# Mutating a minibinder against MBT domain-containing protein 1-like

The target is MBT domain-containing protein 1-like from Clupeocephala, possibly a single domain of it.

Target sequence: YSNLPFRWFEYLKESKSLAAPVNLFNKEVPNHRFCPGMKLEAVDLMEPRLVCVATVTRIVHRLLRIHFDGWEDEYDQWVDCESPDLYPVGWCQLTGYQLQPPAVTAGSRELQSASKQRKKSQQYKGQKK

Starting binder sequence: MSRAEREALKEEALRIAAEAYRDQLRRLAARLGAEYEARVRAHRGDPDAGRIRAELYREYRRNKRREVREISERFVRTLRAILRDFAQ

The two are predicted to dock like this:
């Protein structure tokens, strides 16, 4: 190694390389166009081999709340608008990756509740606010 | 500090918080999955392996639900703090 002071200009010239432009490190506020209600395909971070039908349900600046269609809201996850876990509708079909459809068994749960615990099917947790 | 500088700092804080939250969820998923699989494997030869697997799966799901809720609640508190600190 050289014992001379390191100089970026000389190193880039000798290596025939380019510095990454400063604007690639830009921290500007992204002008994303996501809106509540938009559908997309999203990775479930708790089951990361799964890509699921999902909905943007809330926007907080660059952050999106992602709801997995047909699942309880407790499974919602927050993502950055540039997250690598988001794909447009049709991405799975185009790539051959399996898409997890919306959960569709909610009606079966209600029939089970109605048959035995009609009062409990309305089970409120006493959490009103 | 200019309004533009304040906005840029807010956006960076949100991005970092989201990245940490994503990392926490990914690490949790890996840990719980590995623990579940190891426990299932430990009972492979058991005459009741099917029943035991079902019980372990329910436990895995309960633990996942609890820990995800804790991570998500902490993230929301972080989000609120960021928005409050950069209120304009």
């Amino acid at each position: 190694y050289s014992n001379l002071p390191f100089r970026w200009f000389e190193y880039l010239k000798e290596s025939k390389s380019l510095a990454a432009p400063v604007n690639l490190f830009n921290k500007e506020v992204p002008n994303h166009r996501f809106c509540p209600g938009m559908k997309l395909e999203a990775v479930d971070l708790m089951e990361p081999r799964l890509v699921c039908v999902a909905t943007v349900t809330r926007i907080v600046h660059r952050l999106l709340r992602i709801h997995f269609d047909g699942w309880e809201d407790e499974y919602d996850q927050w993502v950055d608008c540039e997250s690598p876990d988001l794909y447009p509708v049709g991405w799975c079909q185009l790539t051959g990756y399996q898409l997890q459809p919306p959960a569709v068994t909610a009606g079966s749960r209600e029939l089970q509740s109605a048959s035995k615990q009609r009062k409990k099917s309305q089970q409120y947790k006493g959490q009103k606010k | 500090m200019s309004r533009a500088e304040r906005e840029a700092l807010k956006e960076e804080a949100l991005r970092i918080a989201a990245e940490a939250y994503r990392d926490q969820l990914r690490r949790l998923a890996a840990r719980l999955g590995a623990e579940y699989e190891a426990r299932v494997r430990a009972h492979r030869g058991d005459p009741d392996a099917g029943r035991i697997r079902a019980e372990l799966y329910r436990e895995y799901r309960r633990n996942k639900r609890r820990e995800v809720r804790e991570i998500s609640e902490r993230f929301v508190r972080t989000l609120r703090a960021i928005l409050r600190d950069f209120a304009q």

All structures and outcomes here are computed predictions, and none has been tested by experiment.

## Round 1: R15K and R26F

Problem: Should the binder mutations R15K and R26F go into affinity maturation?

Solution: No; they are predicted to undermine binding severely, so the starting design remains the parent sequence. In the binder's first helix, R15 rests against target R62, near the likewise positive target K27, and R26 lies on target L45. The variant has no reliable placement on the target, so contacts cannot show which mutation is responsible.

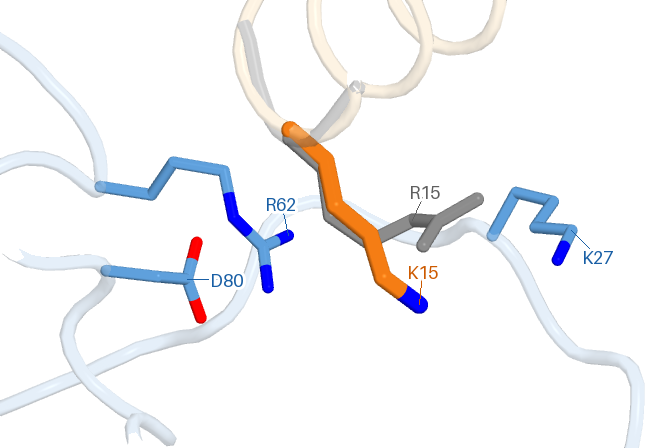
R15K overlaid on the earlier pose, with the old side chain gray, the new one orange and target K27, R62 and D80 blue. Dashes in these pictures mark polar contacts in a single prediction; the text counts only contacts that most of the models share.

## Round 2: E7Q, K10R and R15P

Problem: In the computational model, do E7Q, K10R and R15P tighten or loosen the complex?

Solution: They loosen the modelled complex greatly and are dropped. The binder shifts, and Q7 loses the contact E7 makes with target V29. Position 10 still only grazes target H61, while P15 lies against target R62. Proline lacks a backbone hydrogen-bond donor and may distort the first helix, though its effect is not isolated.

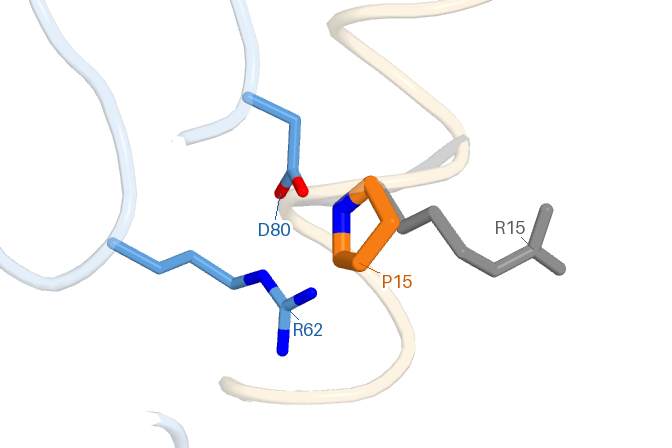
R15P near target R62 and D80, with the old binder laid onto the new pose.

## Round 3: A18V and R26L

Problem: Briefly: A18V with R26L, and binding?

Solution: The pair improves predicted binding and joins the parent sequence. In the first helix, A18 hardly reaches target L63 and D80, whereas V18 nestles against target L63, W78, V79 and D80. L26 keeps the contact with target L45 and adds target P48. Both plausibly fit these largely nonpolar surfaces better, but neither can take sole credit.

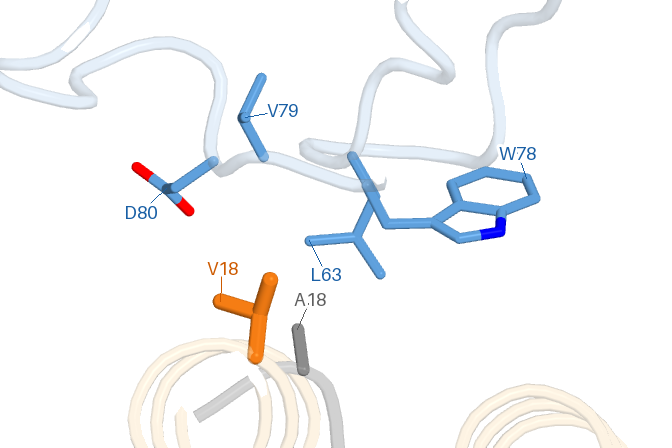
A18V with target L63, W78, V79 and D80.

## Round 4: K10M, E11S and E12L

Problem: Do K10M, E11S and E12L belong in affinity maturation?

Solution: Yes; they are predicted to boost binding, and all three first-helix mutations are carried forward. M10 lies on target H61, as K10 does. S11 stays against target V29 and replaces a salt bridge to target R62 with a hydrogen bond. L12 brushes target N26, where E12 has no lasting contact, and binder L9 now meets target V22. A less charged helix face may settle more snugly here, though the individual contributions are unknown.

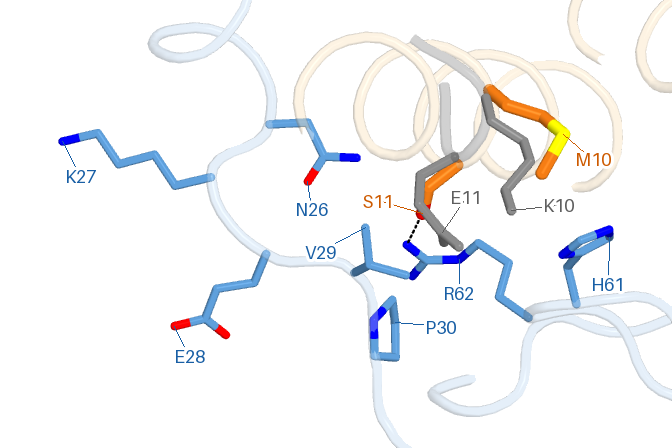
E11S and K10M with target residues including V29, H61 and R62.

## Round 5: L28E and A29G

Problem: Do L28E and A29G tighten or loosen the modelled complex?

Solution: Neither; predicted binding is about the same, and the parent sequence stays. Binder L28 and A29 both sit against target M46, which their replacements only skim. Meanwhile, binder K64 and R69 gain salt bridges to target D44 and E74 respectively, and binder R65 meets target Y75. These gains may offset the lost nonpolar packing.

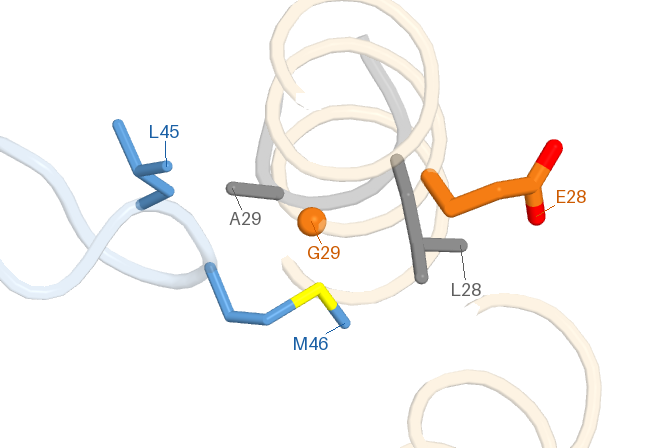
A29G and L28E with target L45 and M46.

## Round 6: M10E, R61D and R69K

Problem: In short, what do M10E, R61D and R69K do to binding?

Solution: They have essentially no predicted effect and are not kept. E10 rests on target H61 as M10 does, suggesting that this contact tolerates varied chemistry. Second-helix positions 61 and 69 have no stable partner before or after. Binder Y60 loses its hydrogen bond to target E47 without an evident net cost.

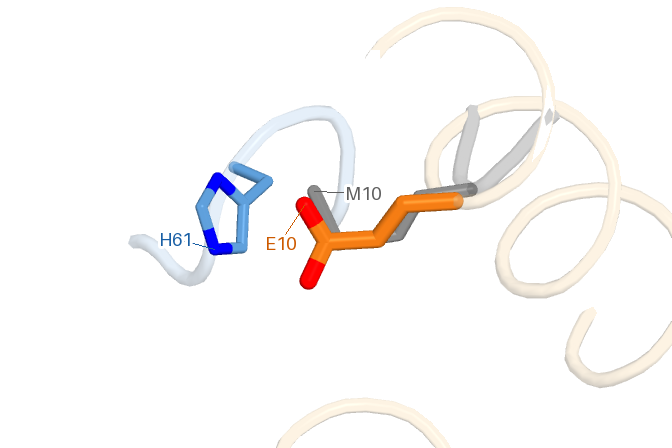
M10E beside target H61.

## Round 7: R3P, R65K and V76E

Problem: Should R3P, R65K and V76E go into affinity maturation?

Solution: Optional; predicted binding seems unaffected, and the parent sequence stands. Binder position 3 stays off the target. In the second helix, K65 still touches target E74, adds target Y75 and moves its salt bridge from target E74 to E72. Where V76 only grazes target W78, E76 packs and hydrogen-bonds with it, and forms a salt bridge with the target's own R65. The cost of stripping water from glutamate may cancel these gains.

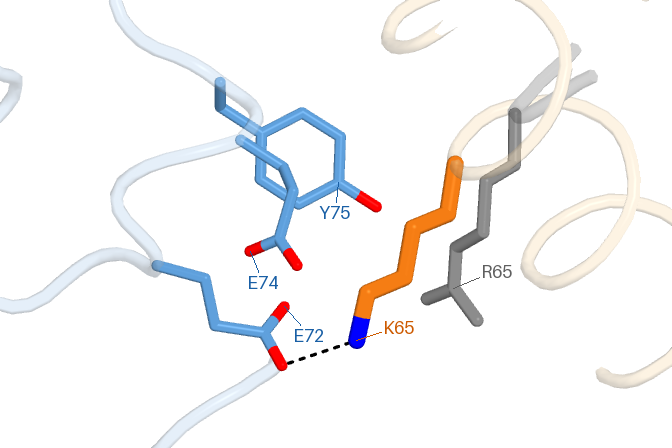
R65K with target E72, E74 and Y75.

## Round 8: A13Y, A29G and R65K

Problem: In the model, is the complex tighter or looser with A13Y, A29G and R65K?

Solution: Neither; the modelled complex is about as tight, so none is adopted. Y13 just reaches target V22, which A13 does not, and G29 gives up most of the contact with target M46. K65 preserves the packing and salt bridge with target E74, suggesting that either positive side chain serves. New contacts from binder L12 and Y57 to target F25 and E110 bring no net benefit.

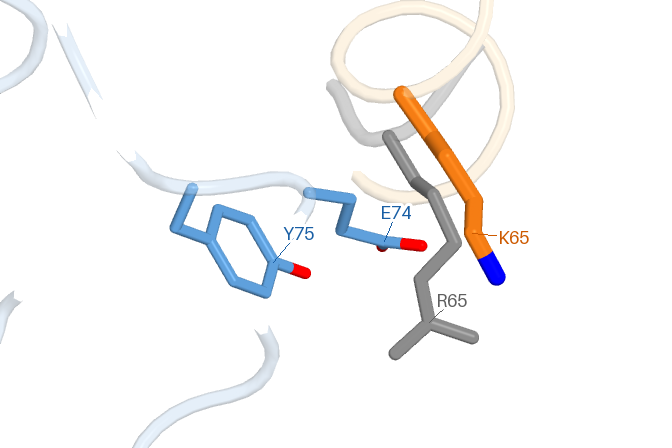
R65K with target E74 and Y75.

## Round 9: E5D, Y21I and E37Q

Problem: Briefly: E5D, Y21I and E37Q, and binding?

Solution: They impair predicted binding and are discarded. Y21, midway along the first helix, lies against target W78 and hydrogen-bonds to its backbone; the shorter I21, with neither ring nor hydroxyl, does neither. That loss is the likeliest cause, since D5 sits more fully on target V22 than E5 does and position 37 remains out of contact.

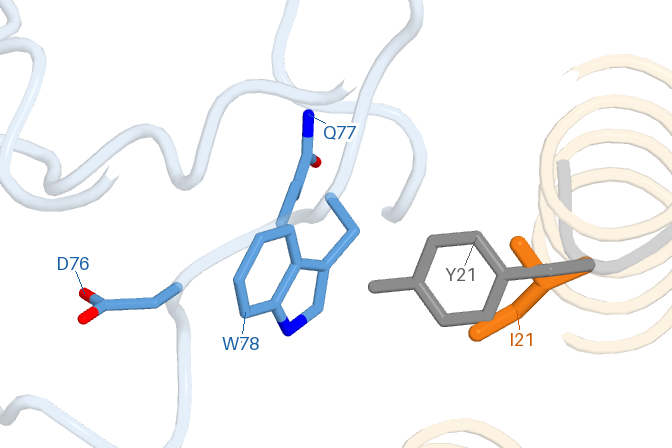
Y21I with target D76, Q77 and W78.

## Round 10: L14I, R22H and V68T

Problem: Are L14I, R22H and V68T worth including in affinity maturation?

Solution: No; they are expected to weaken binding, and the parent sequence is retained. I14 keeps leucine's contacts with target H61, R62 and L63. H22 stays on target L45, adds target V79 and hydrogen-bonds to the target W78 backbone, but loses the salt bridge to target D85. The more polar T68 scarcely meets target M46, which V68 covers, and binder V18 parts from target W78, V79 and D80. Any of these losses could contribute.

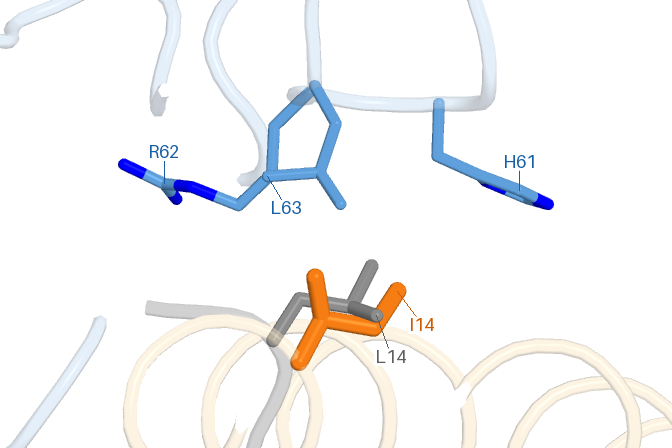
L14I with target H61, R62 and L63.

## Round 11: R22Y and L25M

Problem: In the computational model, do R22Y and L25M tighten or loosen the complex?

Solution: They loosen the modelled complex and are left out. Y22 still lies on target L45 but offers target D85 a neutral hydrogen bond in place of a salt bridge. M25 keeps leucine's contacts with target L45 and M46. Binder V18 loses target D80, and binder Y60 its bond to target E47. Together with round 10, this suggests that positive charge matters at position 22, although neither round isolates it.

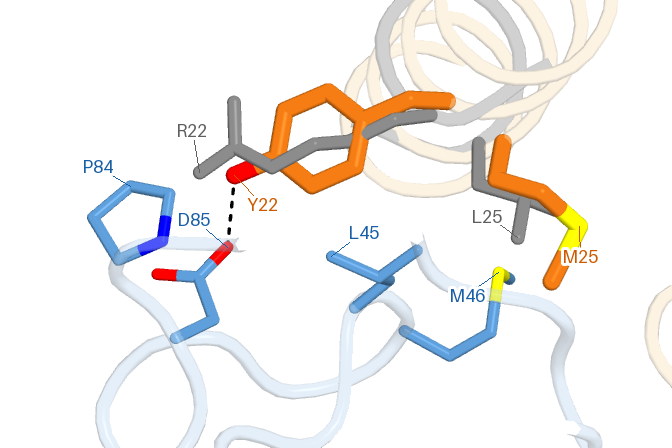
R22Y and L25M with target L45, M46, P84 and D85.

## Round 12: Y21F and L28M

Problem: In short, how do Y21F and L28M affect binding?

Solution: They impair it in the prediction, so the parent sequence stays. F21 keeps a ring against target W78 but lacks the hydroxyl that bonds to its backbone. M28 rests on target M46 as L28 does. The missing hydrogen bond is the probable cause, and new contacts from binder K64, R65 and R69 do not make up the difference.

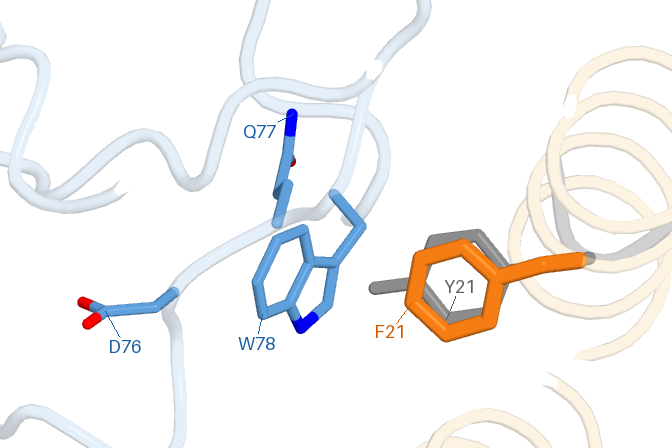
Y21F with target D76, Q77 and W78.

## Round 13: R65K and V76E

Problem: Should R65K and V76E go into affinity maturation as a pair?

Solution: Optional; computed binding hardly changes, and they are not carried forward. K65 retains the salt bridge to target E74 and adds contact with target Y75. E76 again makes bonds to target R65 and W78 that valine cannot. The similar result in round 7 suggests that R3P is not masking a benefit there.

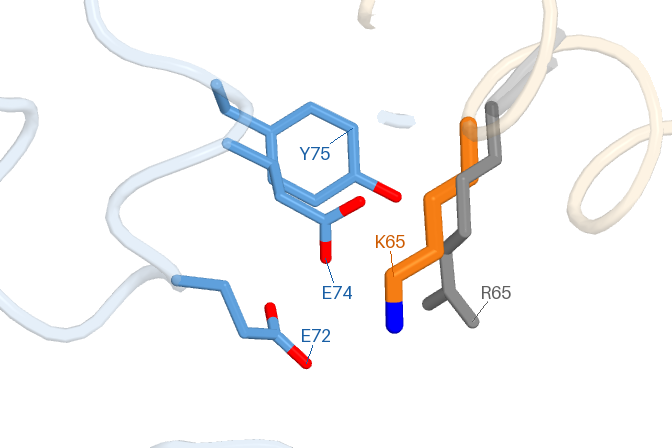
R65K beside target E72, E74 and Y75.

## Round 14: S11I, L14H and Y36F

Problem: Do S11I, L14H and Y36F tighten or loosen the modelled complex?

Solution: They are predicted to loosen it and are set aside. I11 touches target H61 and R62 but loses serine's hydrogen bond to the latter and its contact with target V29. H14 keeps target H61 and L63 but leaves target R62, and binder V18 loses target D80. Position 36 stays off the interface. Extra bulk at 11 or polarity at 14 may spoil the fit around target R62.

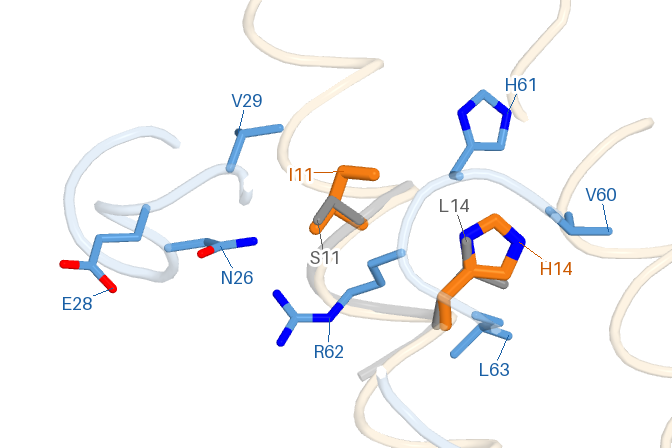
S11I and L14H with target residues including V29, H61, R62 and L63.

## Round 15: R61D and R65K

Problem: Briefly: R61D with R65K, and binding?

Solution: No appreciable effect is predicted, and the parent sequence is unchanged. R61 has no lasting partner, and D61 merely brushes target Y75. K65 lies against target E74 and Y75 without arginine's salt bridge to the former. That bridge may be worth little, or new packing, including binder L79 on target L63, may compensate.

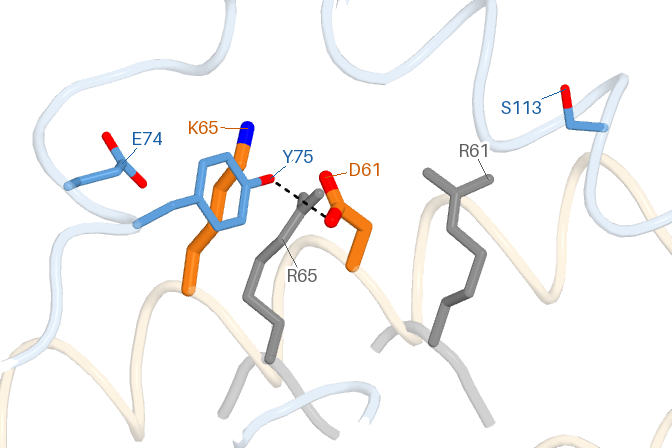
R65K and R61D with target E74, Y75 and S113.

## Round 16: Y21H, Y60M and F75Y

Problem: Should affinity maturation take up Y21H, Y60M and F75Y?

Solution: No; they are predicted to undermine binding severely and are dropped. H21 loses both the packing and the backbone hydrogen bond at target W78. In the second helix, M60 loses the hydrogen bond to target E47, while Y75 stays on target W78 like F75. Rounds 9 and 12 point to position 21, though the other mutations may deepen the loss.

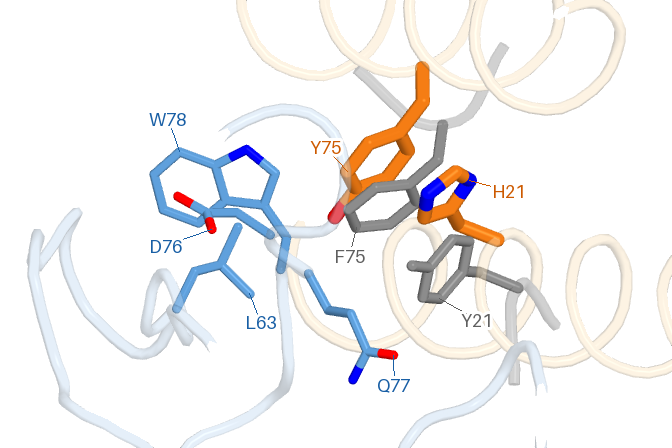
F75Y and Y21H with target L63, D76, Q77 and W78.

## The resulting design

The best design is the parent sequence from round 4, carrying K10M, E11S, E12L, A18V and R26L. It is predicted to bind far better than the starting design, with a confidently modelled interface.

Final binder sequence: MSRAEREALMSLALRIAVEAYRDQLLRLAARLGAEYEARVRAHRGDPDAGRIRAELYREYRRNKRREVREISERFVRTLRAILRDFAQ

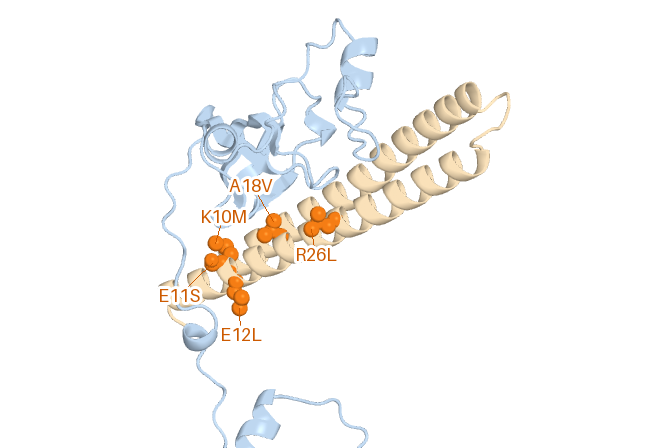
The whole final complex, with the target pale blue, the binder pale orange and side chains that differ from the start as orange spheres.

## What does this target want from a binder?

The predictions favor tyrosine at binder position 21, with its ring on target W78 and its hydroxyl bonded to that residue's backbone. They also favor nonpolar side chains along the same helix: L14 against target H61, R62 and L63, V18 against target L63, W78 and V79, and L25 and L26 over the target loop bearing L45, M46 and P48. The preferred polar partners are arginine at 22 for target D85 and a small serine at 11 for target R62.

The second helix adds support, with binder K64 and V68 on target M46 and binder F75 and L79 on target W78. Binder positions 61, 65, 69 and 76 tolerate the mutations tried, but extra salt bridges there bring no predicted gain.

The predictions argue against replacing binder Y21, even with phenylalanine, removing the charge at 22, or combining bulk at 11 with polarity at 14. Binder R15 is safest left alone, since both variants that change it fare far worse. All these preferences are inferred from mutations made in groups.